Biochemist: How does a nanobody grip a surface where exposed strands mix glycines, greasy side chains and charged ones? Our target is a PLAT domain-containing protein from Capsicum.

Target: MGVAQVNQFWFHLMFILLSASISSISGDETNNCIYTAYVRTGPFDEDATDSKITLTLYDASGHGIRINNLVTWGGLMGKGYNYFERENLDMFSGKGPCLNGTICKMVLASDGTGRNHEWFCNYVEVTSTGAHKRCSQQLFTVDQWLSTNRSPYQLSATRNNCRRMSDEQQPLYDSESNHVVDVI

Starting nanobody: EVQLQASGGGLVQAGGSLRLSCAASGRTFRLYIMAWFRQAPGKEREFVTAINLNDGTTSYTDSVKGRFTISRDNAKNTVYLEMNSLKPEDTAVYYCATTRFYYFDLSTDEEDYDYWGQGTQVTVSS

Predicted starting complex, target first:
């Protein structure tokens, strides 16, 4: 075998191995979207929190993403930064699988722990985007204490816009009744 | 709905090995997380290990670290639990489970798992 034949064989072998490696990596089931949550803490005295804040996002089918700790999931400020301080607008961003449906419901919850464990949240705004996908944006007005000692005495807030969103995001027909609905 | 079938259990001597399989079938749900739990006679069901099907990250309870390995085969919708250096305290019914949510941090709480297999018995003799 001449040197040219050996080089050609090894090039083909190396290319085959590289292609197999690329195919293995591309066979990864990551169809990723970037999710960003903008969270506004209220303007009141002692409304800041050190508690763990959980955000659960749903589409109309009841599937979604649960973020057990916003700070550890998507906090991009340096070590020692105090999230959820009075009047903060905090941003949390991370990768996750793209949902089939549009986010239309959220549950925001505090675990009620820490020295500062009462929190007033004005709103959560969620954006999502991915390769070849439209940007989706959903505002959830909260305007609520998450506290056992402040009205409404709940550590969680649920905001469900799925019925209104479903009407706006499914414009042609209702698949269960086969009705055509107005297009926006 | 998702149906999970756990298999591969059996009787083995201490220090031995077994490989469990959990095959997922049925329609519709994108699977995000697969986990193994186990329940010894007279005890509560406990978390063993989980894998994030999106990025391949894993979590293990301390008592099995270094001995158990979770893996998956996406083409077959199957996860595996390779159990080495088995001890009598590993004797349990092993259950696989999955969720309707994507969890960034793999959950160890059984209440967060929505769909469960029937389980497979693992018995480790001394």
């Amino acid at each position: 075998m001449g040197v040219a034949q050996v080089n050609q064989f090894w090039f083909h072998l190396m290319f085959i191995l590289l292609s197999a490696s690329i195919s293995s990596i591309s066979g990864d089931e990551t169809n990723n979207c970037i999710y960003t949550a903008y969270v506004r803490t209220g303007p009141f005295d002692e409304d800041a929190t050190d508690s763990k804040i959980t955000l659960t996002l749903y589409d109309a089918s009841g599937h979604g993403i649960r973020i057990n700790n916003l700070v550890t999931w998507g906090g991009l400020m340096g070590k020692g930064y105090n999230y959820f301080e009075r009047e903060n607008l905090d941003m949390f961003s991370g990768k996750g699988p793209c949902l089939n449906g549009t986010i239309c419901k959220m549950v925001l919850a505090s675990d009620g722990t820490g020295r500062n464990h009462e929190w007033f949240c004005n709103y959560v705004e969620v954006t999502s985007t991915g390769a070849h996908k439209r940007c989706s944006q959903q505002l959830f007005t909260v305007d609520q204490w998450l506290s056992t000692n402040r009205s409404p005495y709940q550590l969680s807030a649920t905001r469900n816009n799925c019925r209104r969103m479903s009407d706006e995001q499914q414009p042609l027909y209702d698949s269960e009744s086969n009705h055509v609905v107005d297009v926006i | 709905e998702v149906q999970l079938q756990a298999s591969g259990g059996g009787l083995v001597q201490a220090g031995g090995s077994l490989r469990l399989s959990c095959a997922a079938s049925g329609r519709t749900f994108r699977l995000y997380i697969m986990a193994w739990f186990r329940q010894a006679p007279g005890k509560e069901r406990e978390f063993v290990t989980a894998i994030n099907l999106n990025d391949g990250t894993t979590s293990y309870t301390d008592s099995v670290k270094g001995r158990f390995t979770i893996s998956r085969d996406n083409a077959k919708n199957t996860v595996y639990l390779e159990m080495n250096s088995l001890k009598p305290e590993d004797t349990a019914v092993y259950y696989c489970a999955t969720t309707r949510f994507y969890y960034f941090d793999l959950s160890t709480d059984e209440e967060d798992y929505d769909y469960w297999g029937q389980g497979t018995q693992v018995t480790v003799s001394s």

Structural biologist: Initially, mostly through CDR3. Numbering each chain sequentially, binder residues 100 to 103 run along the target's G62–R66 strand, and binder F104 reaches target W73. Every structure and outcome here is a model's prediction, plausible but never measured.

Biochemist: What's the verdict on the first trial, Y32→R, F101→R, F104→Y and D105→S?

Structural biologist: Unfavourable, with weaker predicted binding. Binder Y32 rests on target P97, and F101 covers target T56, Y58, G64 and R66. The variant has no reliable pose. Arginines may suit those packing sites poorly, but no swap is isolated.

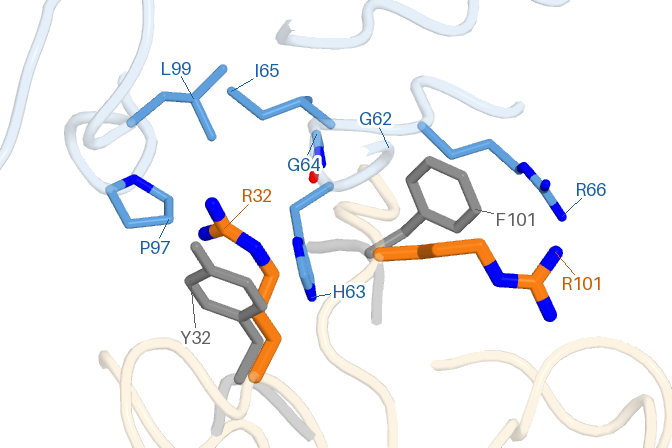
F101→R and Y32→R, overlaid on the earlier pose near target G62–R66, P97 and L99, with old side chains gray, new ones orange and target residues blue. Only one of the repeated predictions is pictured each time, with dashes for its possible hydrogen bonds; some don't hold up in repeat predictions, and the text doesn't count them.

Biochemist: What's the effect of R30→K, N54→D, R100→K and F104→Y?

Structural biologist: Negative, by prediction, with no settled pose. In the baseline, binder N54 hydrogen-bonds to target N32, and R100 to the target's G62 backbone. These conservative-looking swaps change the hydrogen-bonding groups, though I can't single one out.

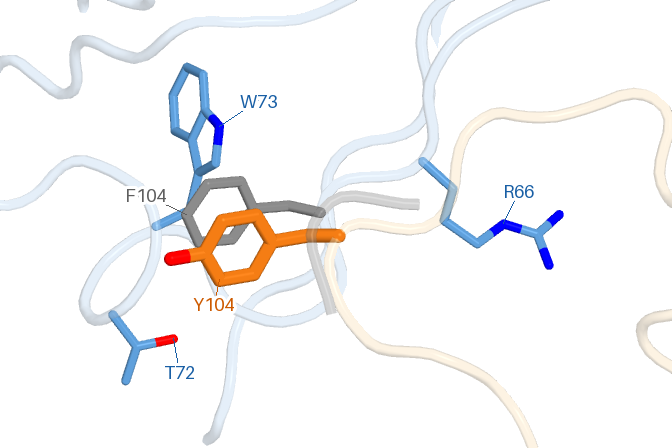
F104→Y beside target R66, T72 and W73.

Biochemist: Is R100→Y alone a gain or a loss?

Structural biologist: Seemingly a loss; the model cannot place it confidently. Besides its hydrogen bond, the arginine lies against target H63. A rigid ring may be unable to do both jobs.

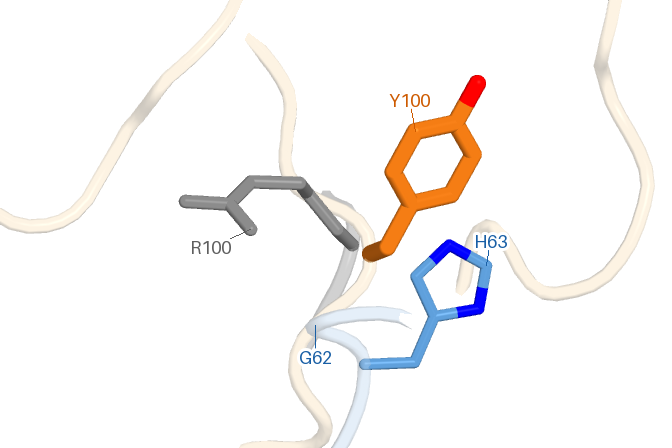
R100→Y beside target G62 and H63.

Biochemist: With F29→P, Y32→F, L53→A and F104→M, does the binder hold on differently?

Structural biologist: Yes, it's predicted to lose hold. Binder F29, Y32 and F104 touch target H63, P97 and W73 respectively, while L53 has no steady partner. With no dependable new pose, the cause stays open.

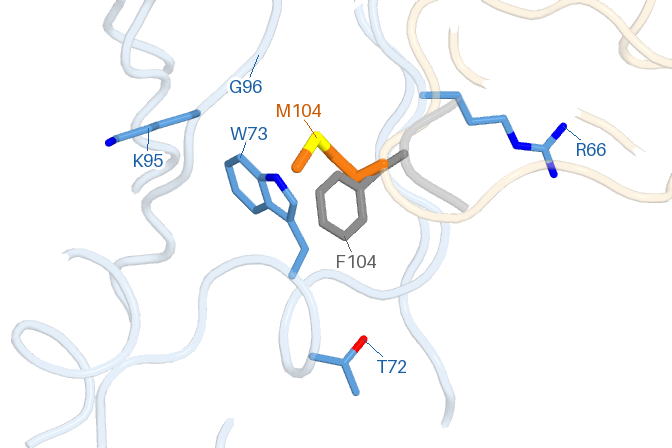
F104→M near target R66, W73 and K95.

Biochemist: Is F104→I likely to hurt?

Structural biologist: Yes, the prediction is weaker binding, and the pose is uncertain. Isoleucine stays greasy, but presumably lacks the reach and flat face that phenylalanine offers target W73.

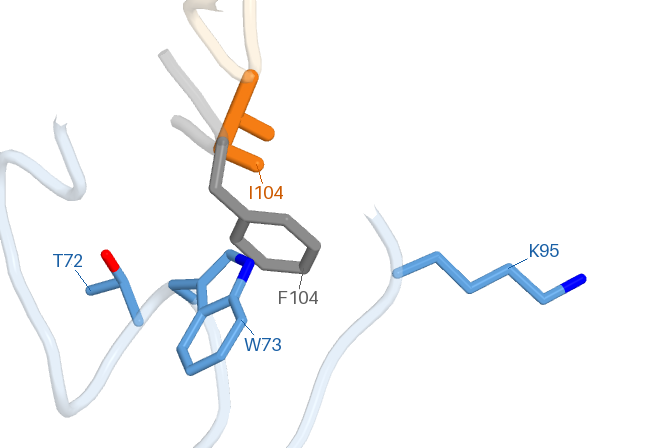
F104→I near target T72, W73 and K95.

Biochemist: What's the verdict on R30→K, Y32→K, N54→D and Y102→D?

Structural biologist: Unfavourable in the model, which finds no convincing arrangement. Both binder tyrosines lie on target P97, and Y102 also pairs its backbone with target G64 and R66. Charges may be poor substitutes for those rings, though the swaps can't be separated.

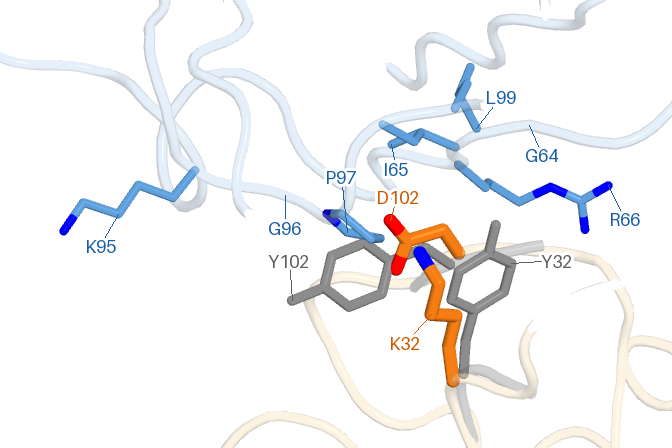
Y102→D and Y32→K, overlaid on the earlier pose near target G64–R66 and P97.

Biochemist: And the effect of R100→M?

Structural biologist: Negative, as computed, without a trustworthy pose. Methionine is long and flexible but cannot donate arginine's hydrogen bond to the target backbone, which suggests the polar tip matters.

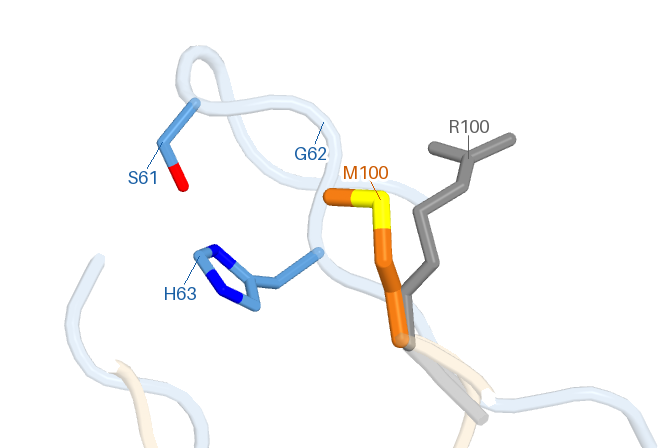
R100→M beside target S61, G62 and H63.

Biochemist: Is Y103→T a gain or a loss?

Structural biologist: Seemingly neither; a predicted wash. The tyrosine leans on target R66 and may be dispensable, but the variant's pose is doubtful. The starting design remains the baseline.

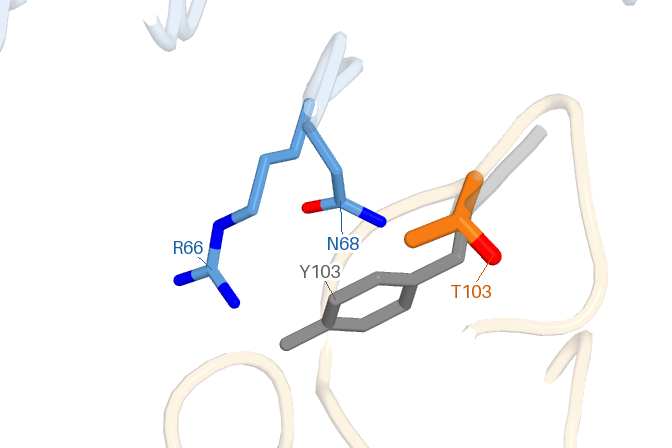
Y103→T near target R66 and N68.

Biochemist: Does F101→V change the binder's hold?

Structural biologist: Yes, it's predicted to hold on better, and becomes the baseline. Valine keeps target Y58 and G64, gives up T56 and R66, and adds I65. Binder R100 moves its hydrogen bond from the target's G62 backbone to that of S61, and F104 gains target R66. A compact, branched residue favours strand geometry and may let the loop seat better.

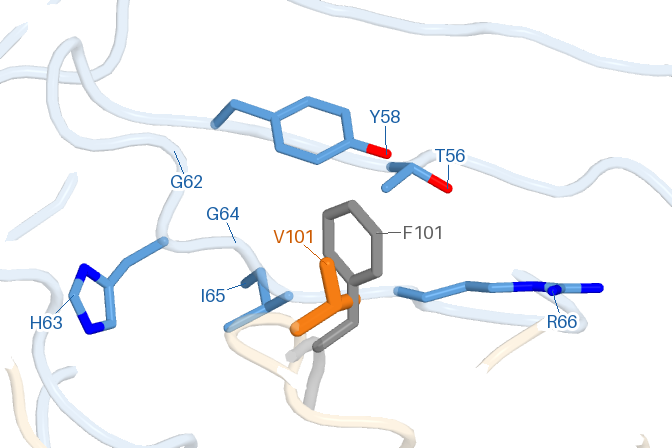
F101→V near target T56, Y58 and G62–R66.

Biochemist: Are Y32→F, M34→T, F104→Y and E111→D likely to hurt?

Structural biologist: No, they should actually help, and all carry forward. Binder Y104 stays on target W73 and adds hydrogen bonds to it and to the K95 backbone. F32 retains target H63 and P97; T34 and D111 have no steady contacts. The new hydroxyl is a tempting explanation, but it isn't isolated, and F104→Y also appeared in losing combinations.

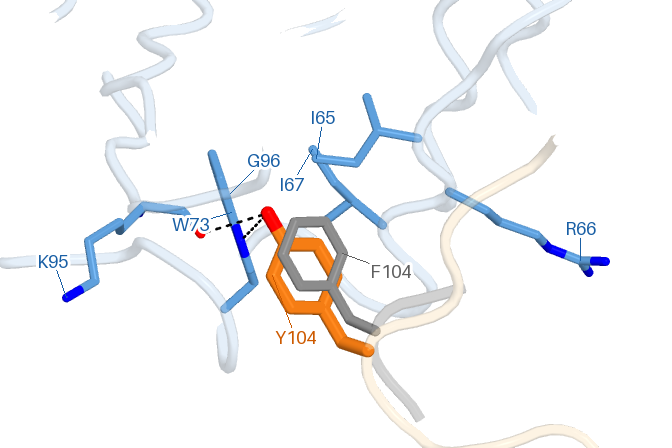
F104→Y among target I65, R66, I67, W73, K95 and G96.

Biochemist: What's the verdict on N52→A?

Structural biologist: Favourable: predicted binding improves, so it joins the baseline. Neither side chain at this CDR2 position steadily touches the target. Binder Y104 gains a backbone hydrogen bond with target R66, so the effect may be indirect; local contacts don't explain it.

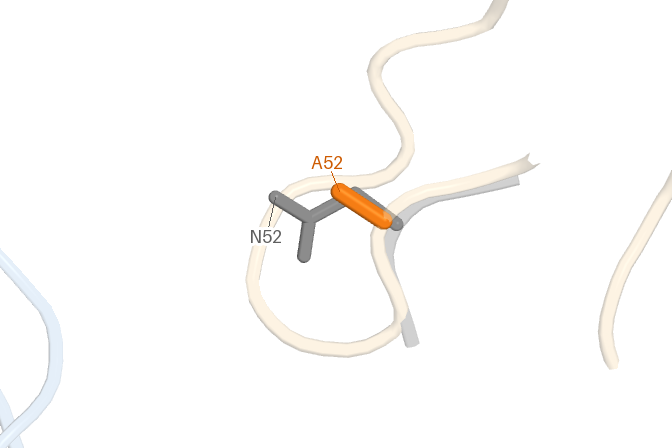
N52→A, with no target residue close enough to draw.

Biochemist: What's the effect of R100→L, Y104→D and D105→S?

Structural biologist: Strongly negative, by prediction. Leucine keeps target G62, H63 and G64 but loses the S61 hydrogen bond. Binder D104 still touches target W73 and finds hydrogen bonds to N68, yet abandons I65, I67, K95 and G96. Serine forfeits the salt bridge that binder D105 now makes with target R66. Any of these losses could contribute.

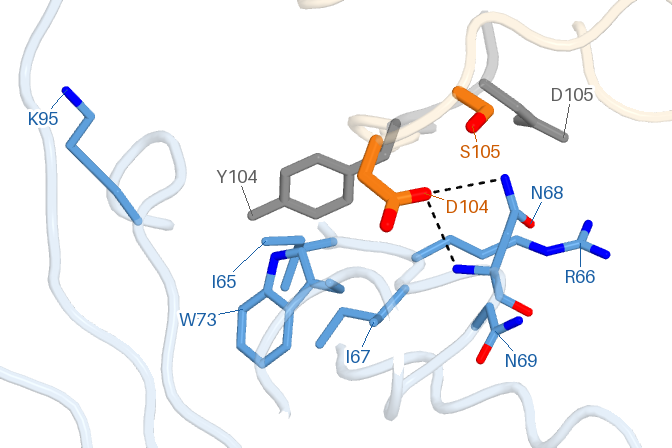
Y104→D and D105→S near target I65–N69, W73 and K95.

Biochemist: Is Y102→E a gain or a loss?

Structural biologist: Seemingly a large loss, with no credible modelled pose. The ring sits against target I65 and P97. A carboxylate there would probably shed water without compensation, perhaps unsettling the backbone pairing with target G64 and R66.

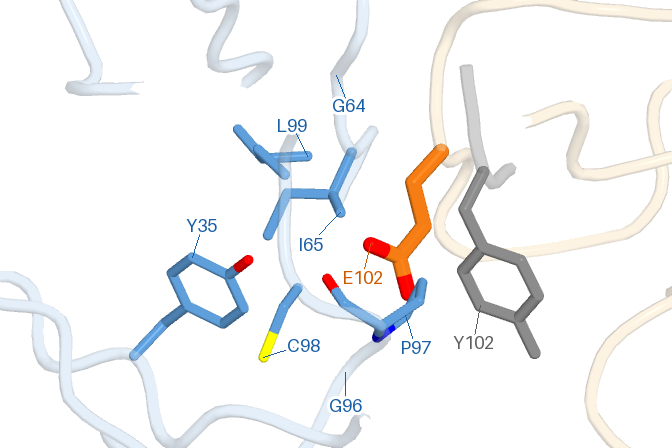
Y102→E, overlaid on the earlier pose near target G64, I65 and P97.

Biochemist: With F29→S, F32→Y and V101→F, is the hold any different?

Structural biologist: Yes, it's predicted to loosen greatly, and the pose shifts. Binder residue 29 leaves target H63, residue 32 leaves L99, and R30 and R100 lose hydrogen bonds to the target backbone. F101 touches more of the target than valine does, but the earlier single swap suggests that its bulk is a liability.

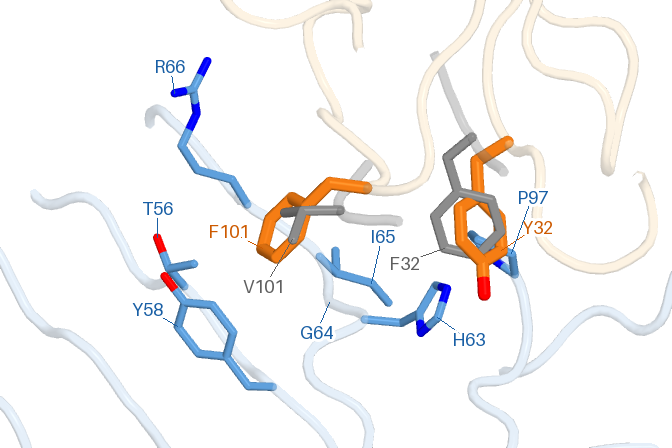
V101→F and F32→Y near target Y58, H63–R66 and P97.

Biochemist: Is V101→P likely to hurt?

Structural biologist: Yes, badly, according to the model, which yields no firm pose. Valine nestles against target Y58, G64 and I65, between binder residues that pair with the target's strand. Proline is compact too, but its constrained backbone probably disrupts that pairing.

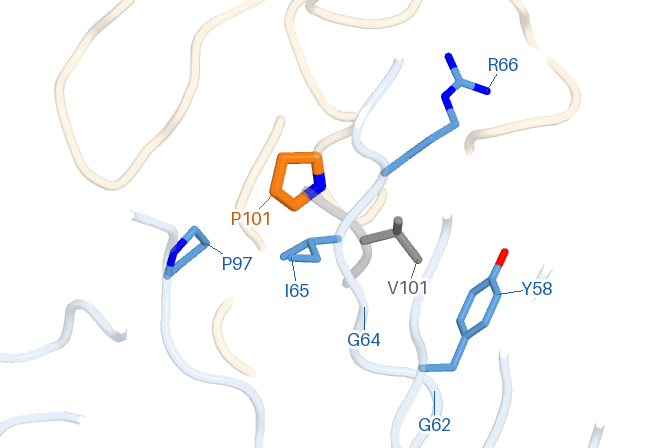
V101→P, overlaid on the earlier pose near target Y58 and G64–R66.

Biochemist: What's the verdict on F29→S, Y102→F and D114→K?

Structural biologist: Favourable: predicted binding improves, giving a new baseline. Binder F102 keeps all the tyrosine's contacts, so the hydroxyl looks unnecessary. S29 and F32 let go of target H63, while binder R30 trades its hydrogen bonds to H63 and C98 for packing against H63 and L99 and a hydrogen bond to target N100. K114 has no steady partner. The credit can't be divided.

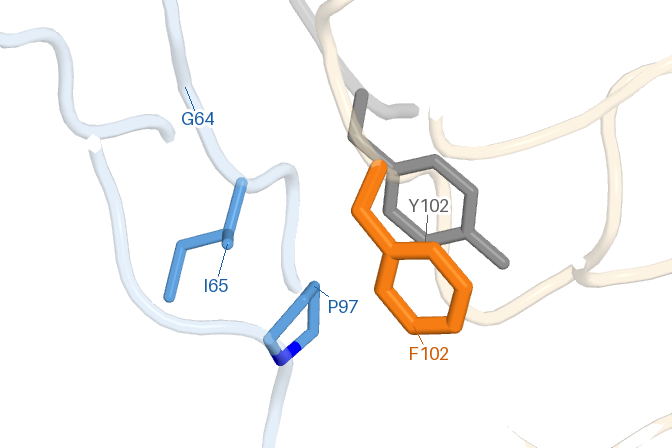
Y102→F beside target G64, I65 and P97.

Biochemist: What's the effect of F32→Q?

Structural biologist: Strongly negative, as modelled. Glutamine still reaches target P97, but both it and binder R30 lose target L99. That nonpolar patch apparently prefers a hydrophobic ring to an amide.

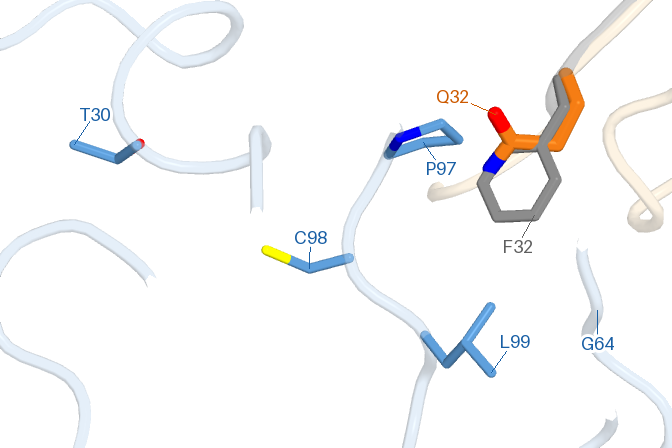
F32→Q near target P97, C98 and L99.

Biochemist: Are S29→I, F102→R and D105→F a gain or a loss?

Structural biologist: Seemingly a large loss, with no secure predicted pose. Binder S29 has no steady contact, but the other swaps put a charge by target I65 and P97 and remove the salt bridge to target R66. Either could be responsible.

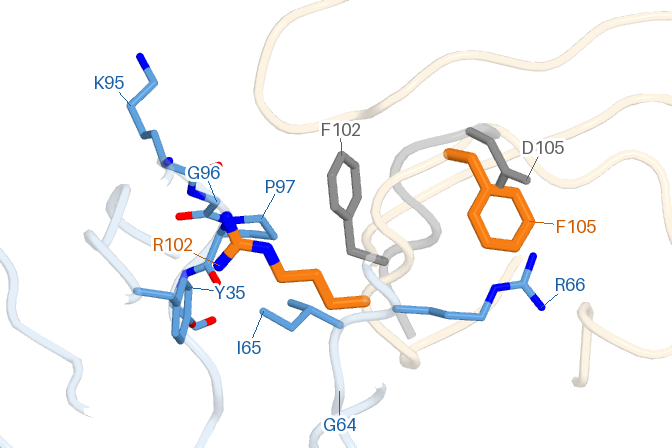
F102→R and D105→F, overlaid on the earlier pose near target I65, R66 and P97.

Biochemist: Which design comes out best?

Structural biologist: The one carrying F29→S, Y32→F, M34→T, N52→A, F101→V, Y102→F, F104→Y, E111→D and D114→K. It is predicted to bind far better than the start, with a confidently modelled interface.

Final nanobody: EVQLQASGGGLVQAGGSLRLSCAASGRTSRLFITAWFRQAPGKEREFVTAIALNDGTTSYTDSVKGRFTISRDNAKNTVYLEMNSLKPEDTAVYYCATTRVFYYDLSTDEDDYKYWGQGTQVTVSS

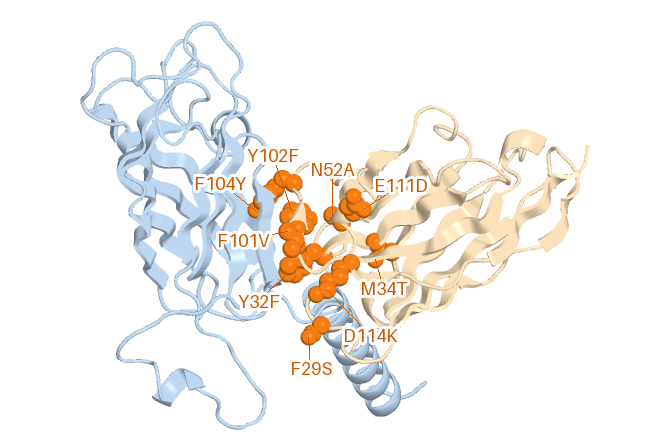
The whole final complex, with the target pale blue, the binder pale orange and side chains that differ from the start as orange spheres.

Biochemist: So what does this target want?

Structural biologist: The predictions favour a CDR3 that pairs backbone to backbone with target G64 and R66, through binder positions 100, 102 and 104. They favour arginine at 100 against target H63, compact valine at 101 by Y58, and an aromatic ring at 102 over I65 and P97. Position 104 also suits a ring against W73, with tyrosine reaching the K95 backbone.

Around that core, binder F32 covers target P97 and L99, and binder R30 engages target H63, L99 and N100. Binder D105 and D112 form salt bridges with target R66, though neither is tested alone. The predictions argue against bulk or proline at 101, charge at 102, and giving up the arginine at 100 or the rings at 32 and 104.